# Nanobody substitutions against a DUF6873 domain-containing protein

Target, a DUF6873 domain-containing protein from Anaerococcus: MLIISNKSKKEFRDFLDDKKFEYIETIDNPNLDIRIADHPDLSIFILDEENVVIDKAVVDYYKEKISGVNFINGENVEAKYPRDSIYNIYMGSDYFIHNDQTEKNILQFMNKNIYKHYFTRQGYSRCSVVPMGDKILTSDYGIYKTLKDKIEVVLLSEENIPLDGFDNGFLGGTCGFFENTLIFNGNIEKLNSYETIKMEAKKSGIKLLYPNNCDLFDTGSLIFVK

Starting nanobody, numbered sequentially rather than by an antibody scheme: QVQLVESGGGSVQAGGSLRLSCVASGDTSIIRTVGWFRQAPGKEREGVAALNVKSGETYYADSVKGRFTVSLDNAKNTVYLQMNSLKPEDTALYYCAAKRRPPGQNSYDYVWRYWGQGTQVTVSA

Folding the sequences together gives this model.
Amino acid sequence: MLIISNKSKKEFRDFLDDKKFEYIETIDNPNLDIRIADHPDLSIFILDEENVVIDKAVVDYYKEKISGVNFINGENVEAKYPRDSIYNIYMGSDYFIHNDQTEKNILQFMNKNIYKHYFTRQGYSRCSVVPMGDKILTSDYGIYKTLKDKIEVVLLSEENIPLDGFDNGFLGGTCGFFENTLIFNGNIEKLNSYETIKMEAKKSGIKLLYPNNCDLFDTGSLIFVK
Amino acid sequence: QVQLVESGGGSVQAGGSLRLSCVASGDTSIIRTVGWFRQAPGKEREGVAALNVKSGETYYADSVKGRFTVSLDNAKNTVYLQMNSLKPEDTALYYCAAKRRPPGQNSYDYVWRYWGQGTQVTVSA
Repeated sequence: MLIISNKSKKEFRDFLDDKKFEYIETIDNPNLDIRIADHPDLSIFILDEENVVIDKAVVDYYKEKISGVNFINGENVEAKYPRDSIYNIYMGSDYFIHNDQTEKNILQFMNKNIYKHYFTRQGYSRCSVVPMGDKILTSDYGIYKTLKDKIEVVLLSEENIPLDGFDNGFLGGTCGFFENTLIFNGNIEKLNSYETIKMEAKKSGIKLLYPNNCDLFDTGSLIFVK
Repeated sequence: QVQLVESGGGSVQAGGSLRLSCVASGDTSIIRTVGWFRQAPGKEREGVAALNVKSGETYYADSVKGRFTVSLDNAKNTVYLQMNSLKPEDTALYYCAAKRRPPGQNSYDYVWRYWGQGTQVTVSA
């Protein structure tokens, strides 16, 4: 099941319907800036196949929509950066990328399960990363520099990604990874980094999936639960 | 299917050393990370150390950093936990565990799927 922003375009919702994806739309988090209150990667973090941490301000909405998982009442976000980013963590197989503002239940999980913290100043770490199986792609130089000697990471060109009310959104906020498939919410073929993304997906045996009839839009990632 | 068997536990005085072994058998090619966990009486099980078998990267809990070392012998399919400067609070049942390579399915499913039976470590004052 997909969790997508309630601001997702009709073309993308139609694309998901045609591909037979089950999805739910977010509810706005009242503690966030209204322009990004719909972003799932600012309120929700998947720990594992059975456990989800969600900002307690909105967790009851998701309890009614999603079954077969345990819900952990997470700390409330705050509207001002960096406290709006406490859920926006990229988790690899045995590490996580974040600043020093990780939500407390998530941090406890990471410590108990010996995930290595690769510290970056970037609080929006999840949406700064395009997941690619065992490797990651990013245009954030701080993330690239920190991880280039630790894991397989590819530096991407900077992109101009629409996000209403902001000068620029994040490429990672347009996508999600599930079952060896990288899904984008719009057409990626105009990206400066398109050929790099295509090549890295082929190298990793990862399927690229996206609609051809709408542009990319930063909607706070595509989150898969179960 | 992967099977993990621990050995090397025992009793030692504070300041002493022990080396635990974890021998993996079965389809070991699917193993990505091997980790050591411990559970003291009345406490929850906690992660102690881990090793990524592909990259060689190692990870340690703060409570053991600088005292414990995890290593791999590929020829023997064996992961070791060298425990130095042992303290009474290191007394616990120690488990070896393994994560598998993702099969190309859910990338958020990084659970410890394979567990050994445990080996007891007792550190006396």

Every structure and every effect on binding described here came from computation, not from experiment.

## 1. Tyr110 to Ala

Tyr110 to Ala, in CDR3, left the binder's predicted hold on the target looser than that of the starting nanobody. The tyrosine had rested against target Ser93, with its backbone hydrogen-bonded to target Tyr115. The alanine design could not be placed reliably on the target, so loss of the ring's packing was only a plausible explanation. The starting nanobody remained the working design.

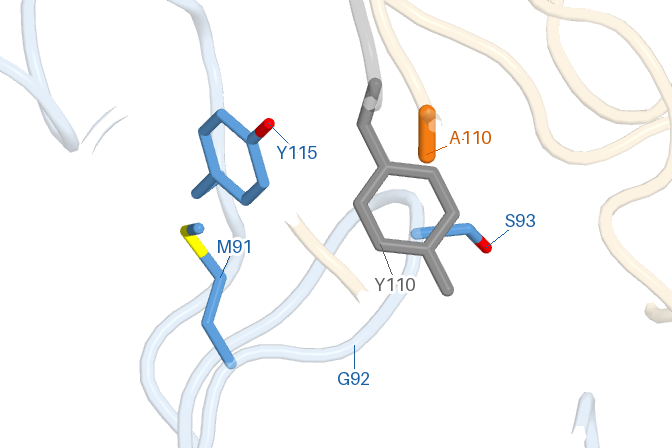
Tyr110 to Ala near target Ser93 and Tyr115, with the old side chain gray, the new one orange and target residues blue. Only one of the repeated predictions is pictured each time, with dashes for its possible hydrogen bonds; only those that persist from model to model count as bonds in the text.

## 2. Gln105 to Tyr and Tyr110 to Met

With Gln105 to Tyr and Tyr110 to Met in CDR3, predicted affinity fell far below that of the working design. Gln105 had only grazed target Phe177, Glu179 and Asn180, while Tyr110 had contacted target Ser93 and Tyr115. Again no dependable binding pose emerged. Flexible methionine may have been a poor replacement for a flat ring, but its effect could not be separated from that of Tyr105. Neither was kept.

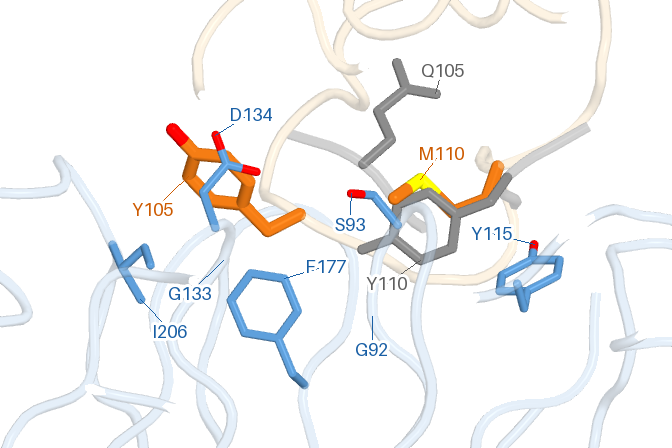
Gln105 to Tyr and Tyr110 to Met, laid onto the earlier design's pose near target Ser93, Tyr115 and Phe177.

## 3. Gln105 to Ser and Ser107 to Arg

Gln105 to Ser with Ser107 to Arg, compared with the working design, was predicted to enhance affinity. Ser105 settled against target Phe177, which the longer glutamine had scarcely met. Ser107 had lacked a steady partner, whereas arginine reached the backbone of target Ile46 and formed a hydrogen bond. Either contact could have helped anchor CDR3, and both substitutions entered the working design.

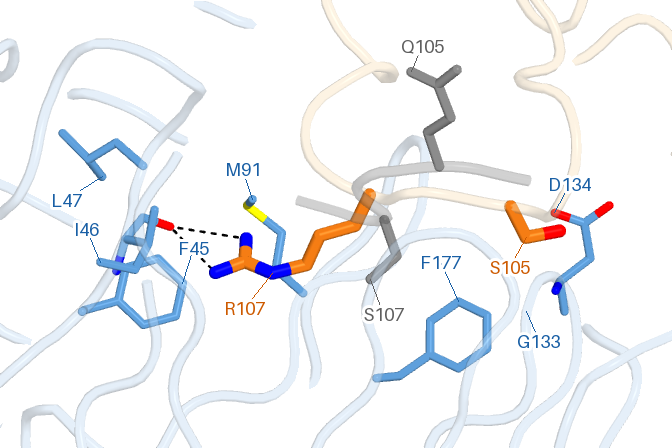
Gln105 to Ser and Ser107 to Arg near target Ile46, Met91 and Phe177.

## 4. Tyr108 to Leu

Tyr108 to Leu left the modelled hold looser than the working design's. This CDR3 tyrosine had lain against target Ile46, Phe178 and Phe224 and hydrogen-bonded to the backbone of Phe224. Leucine retained only the Ile46 contact. Hydrophobicity alone therefore seemed insufficient for this largely nonpolar patch, which probably rewarded tyrosine's reach, broad ring and hydrogen bonding. Tyr108 stayed.

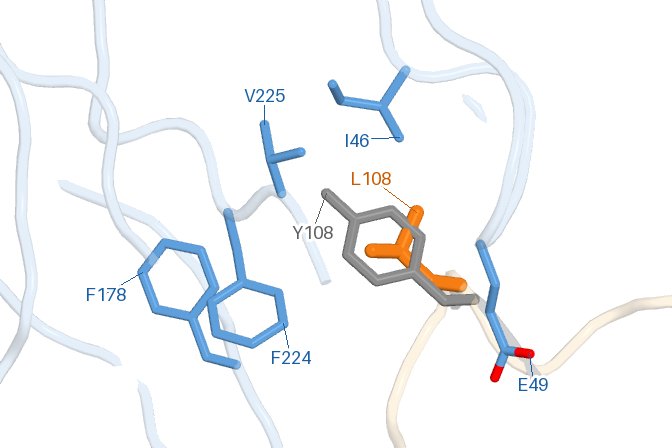
Tyr108 to Leu beside target Ile46, Phe178 and Phe224.

## 5. Arg32 to Phe and Tyr59 to Phe

With Arg32 to Phe in CDR1 and Tyr59 to Phe in CDR2, computed affinity increased relative to the working design. Position 32 traded a salt bridge with target Asp134 for packing against target Ser93 and Asp94. Without its hydroxyl, position 59 lost a hydrogen bond and packing with target Asp94, but remained against Lys116 and added Ile114 and Tyr115 of the target. Binder Tyr110 also lost its backbone bond to target Tyr115.

The new packing may have outweighed these polar contacts, whose value is reduced by competition with water. Both substitutions were carried forward, their separate shares unknown.

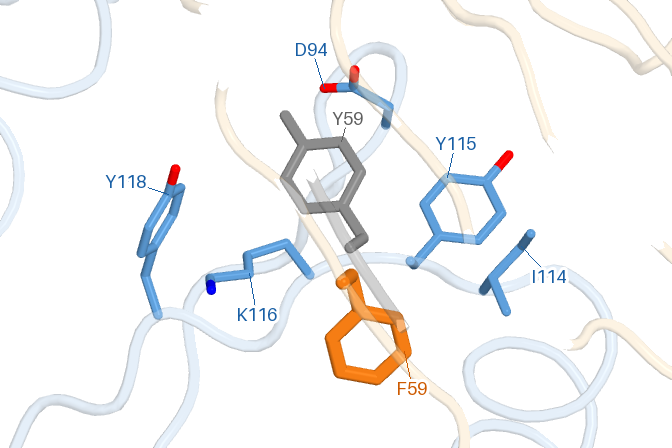
Tyr59 to Phe among target Asp94, Ile114, Tyr115 and Lys116.

## 6. Phe32 to Glu and Ser105 to Ala

Phe32 to Glu with Ser105 to Ala was predicted to reduce affinity sharply from that of the working design. Glu32 merely brushed target Ser93, and Ala105 kept only a faint touch on target Gly133 and Phe177. Binder Thr33 and Asn52 both lost hydrogen bonds to target Asp94, and binder Phe37 left target Asn113.

A negative charge near Asp94 may have disturbed that network, although the alanine could also have contributed. New packing by binder Glu57 and Arg101 did not compensate, and the pair was dropped.

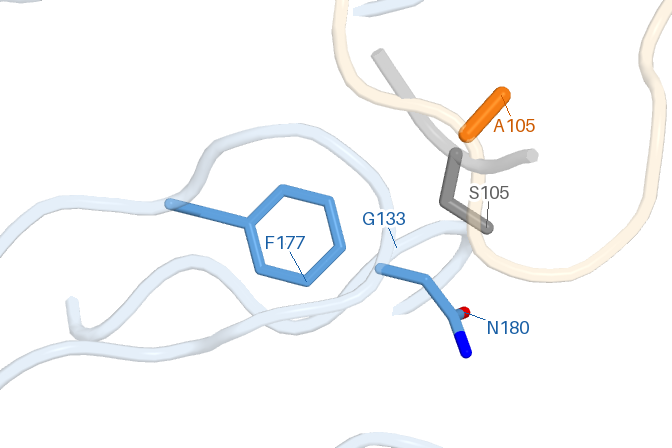
Ser105 to Ala near target Gly133, Phe177 and Asn180.

## 7. Ser55 to Gly, Thr58 to Ser and Trp112 to Asn

Ser55 to Gly, Thr58 to Ser and Trp112 to Asn left the predicted hold much looser than the working design's. In CDR2, Ser55 had only skimmed target Lys150, while the Thr58 backbone had bonded to target Lys116. In CDR3, Trp112 had covered target Ile114 and hydrogen-bonded to the backbone of target Asn113.

None of the replacements made steady contact, and binder Ser105 and Arg107 lost their links to target Phe177 and Ile46, respectively. Taking a large ring off a hydrophobic side chain was a likely cost, though not an isolated one. All three were discarded.

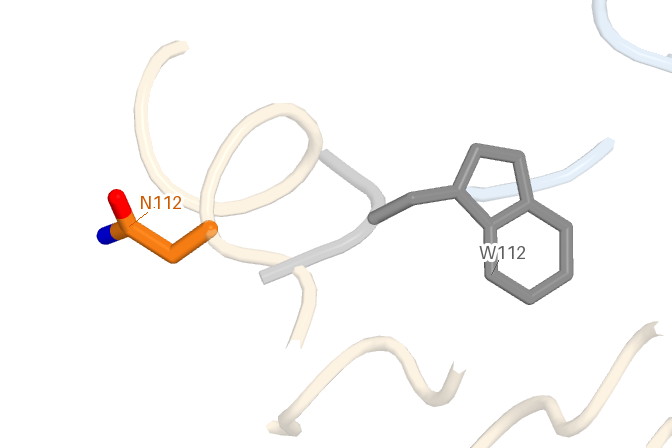
Trp112 to Asn, with the old binder laid onto the new pose and no target residue close enough to draw.

## 8. Phe32 to Ser and Trp112 to Ser

With Phe32 to Ser and Trp112 to Ser, expected affinity dropped steeply relative to the working design. Neither serine engaged the target steadily, so ring packing disappeared at target Ser93, Asp94 and Ile114. The same Ser105 and Arg107 contacts vanished as in design 7, suggesting that Trp112 helped position the rest of CDR3, although it was never changed alone. Both aromatic residues were retained.

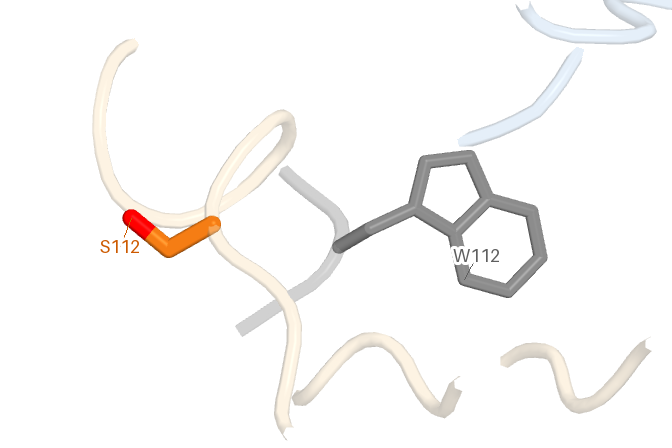
Trp112 to Ser, with the old binder superimposed on the new pose and no target residue near enough to show.

## 9. Glu57 to Ser and Ser105 to Leu

Glu57 to Ser with Ser105 to Leu was predicted to roughly preserve the working design's affinity. In CDR2, Ser57 gave up a salt bridge and packing with target Lys150, only grazing it and target Tyr118. Leu105 met target Gly133 and Phe177 as serine had, while binder Phe37 lost contact with target Asn113. Unless opposing effects cancelled, the salt bridge was worth little and position 105 had room for a larger residue. The working design was unchanged.

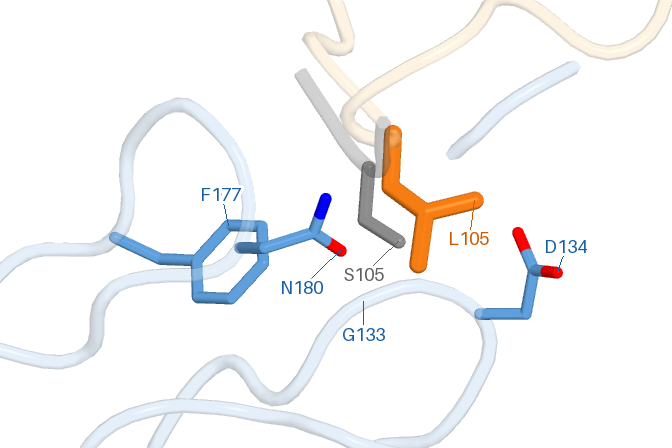
Ser105 to Leu near target Gly133, Asp134 and Phe177.

## 10. Glu57 to Ile

Glu57 to Ile left the computed hold tighter than the working design's. Isoleucine lay against target Lys150 without the salt bridge. Nearby, binder Phe59 gained packing with target Asp94, while binder Thr58 lost its backbone bond to target Lys116.

Lysine carries its charge on a long hydrocarbon stem, and isoleucine may have suited that stem while avoiding the cost of stripping water from a carboxylate. This fitted design 9, where serine removed the charge but offered little packing. Ile57 was adopted.

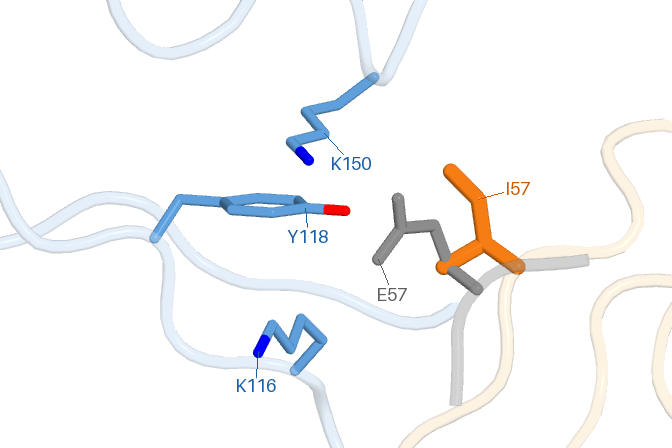
Glu57 to Ile beside target Lys116, Tyr118 and Lys150.

## 11. Phe59 to Met, Gly104 to Arg and Arg107 to Ile

With Phe59 to Met, Gly104 to Arg and Arg107 to Ile, predicted affinity rose above that of the working design. Arg104 preserved glycine's backbone bond to target Asn180 and added packing and a salt bridge with target Glu179. Ile107 exchanged arginine's contacts at target Ile46 and Met91 for nonpolar contact with target Phe177. Met59 stayed against target Asp94 and Lys116 but left Ile114 and Tyr115.

Binder Asn106 gained a hydrogen bond to target Glu49, and binder Lys99 lost one to target Tyr115. Better matching of CDR3 to acidic and aromatic neighbours plausibly helped, but no single substitution could be credited. All three were carried forward.

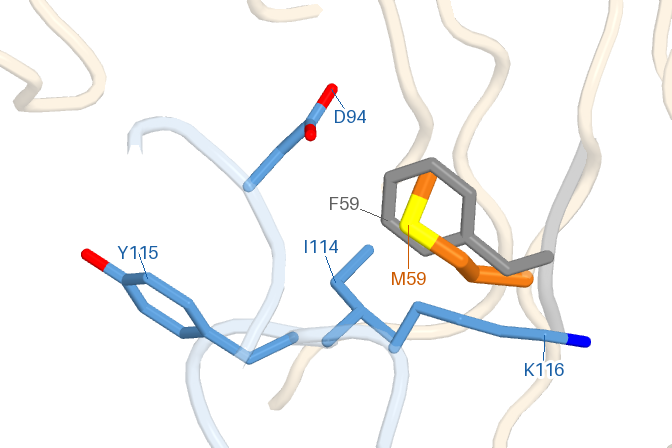
Phe59 to Met near target Asp94, Ile114, Tyr115 and Lys116.

## 12. Asn106 to Gly and Tyr110 to Lys

Asn106 to Gly with Tyr110 to Lys, compared with the working design, was predicted to reduce affinity. Gly106 formed a backbone bond to target Asp134 but lacked asparagine's contacts with target Glu49 and Phe178. Lys110 rested on target Met91 and Ser93 and bonded to the Met91 backbone, losing tyrosine's hydrogen bond to target Asp134. Binder Arg104 and Ser105 also lost packing, perhaps because glycine let the loop rearrange. Neither substitution was kept.

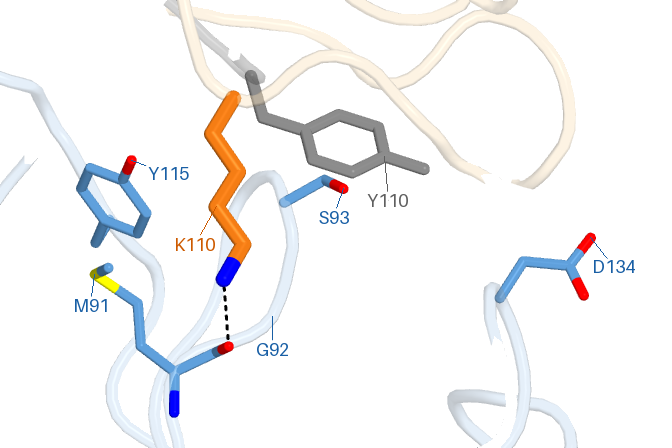
Tyr110 to Lys near target Met91, Ser93 and Asp134.

## 13. Thr33 to Lys and Asn106 to Thr

Thr33 to Lys and Asn106 to Thr left the modelled hold far looser than the working design's. Locally, Lys33 looked favorable, replacing a hydrogen bond to target Asp94 with a salt bridge and packing, and bonding to the backbone of target Ile114. Thr106 contacted target Phe178 and Glu179 but lost the bond to target Glu49.

Elsewhere, binder Phe32 gained packing, but binder Ile57 and Met59 lost some, and binder Arg104 lost its backbone bond to target Asn180. The long lysine may have shifted the binder, though the contacts did not clearly explain so large a drop. Both substitutions were rejected.

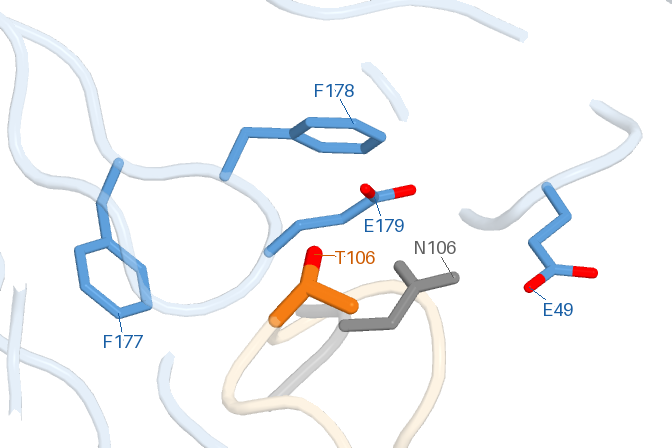
Asn106 to Thr beside target Glu49, Phe178 and Glu179.

## 14. Phe32 to Tyr

With Phe32 to Tyr, computed affinity roughly matched that of the working design. The ring stayed against target Ser93 and added a hydrogen bond to it, while binder Ile107 moved from target Phe177 to Gly92. The new bond may only have replaced one with water. Phe32 stayed.

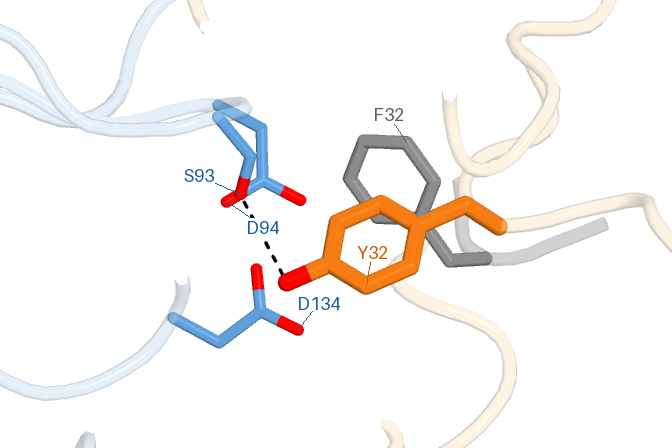
Phe32 to Tyr near target Ser93, Asp94 and Asp134.

## The resulting nanobody and the target's preferences

Design 11 was the best overall, with predicted binding far stronger than at the start. It carried Arg32 to Phe, Glu57 to Ile, Tyr59 to Met, Gly104 to Arg, Gln105 to Ser and Ser107 to Ile.

Final sequence: QVQLVESGGGSVQAGGSLRLSCVASGDTSIIFTVGWFRQAPGKEREGVAALNVKSGITMYADSVKGRFTVSLDNAKNTVYLQMNSLKPEDTALYYCAAKRRPPRSNIYDYVWRYWGQGTQVTVSA

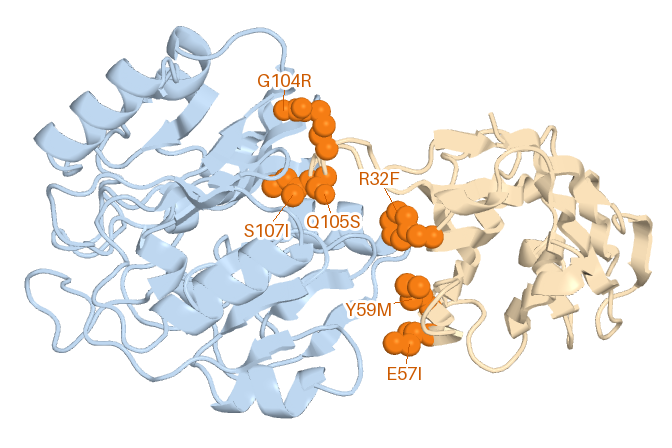
The whole final complex, with the target pale blue, the binder pale orange and side chains that differ from the start as orange spheres.

The predictions favored three aromatic anchors in CDR3: Tyr108 against target Ile46 and Phe224, Tyr110 at target Ser93 and Asp134, and Trp112 over target Asn113 and Ile114. Single substitutions supported the two tyrosines, whereas evidence for Trp112 came from combinations. Also favored were Phe or Tyr at binder position 32, beside target Ser93, and nonpolar Ile57 against target Lys150.

The best model paired binder Arg104 with target Glu179, binder Ser105 and Ile107 with target Phe177, and binder Asn106 with target Glu49. The binder's short, neutral Thr33 and Asn52 hydrogen-bonded to target Asp94, with its nonpolar Met59 alongside. Framework contacts with target Lys112 to Ile114 were present but never varied.

The predictions disfavored removing the aromatic rings and, within paired substitutions, glutamate at binder position 32, lysine at 33, and glycine or threonine at 106. Overall, they favored packing preserved across all three loops more consistently than an extra salt bridge or hydrogen bond.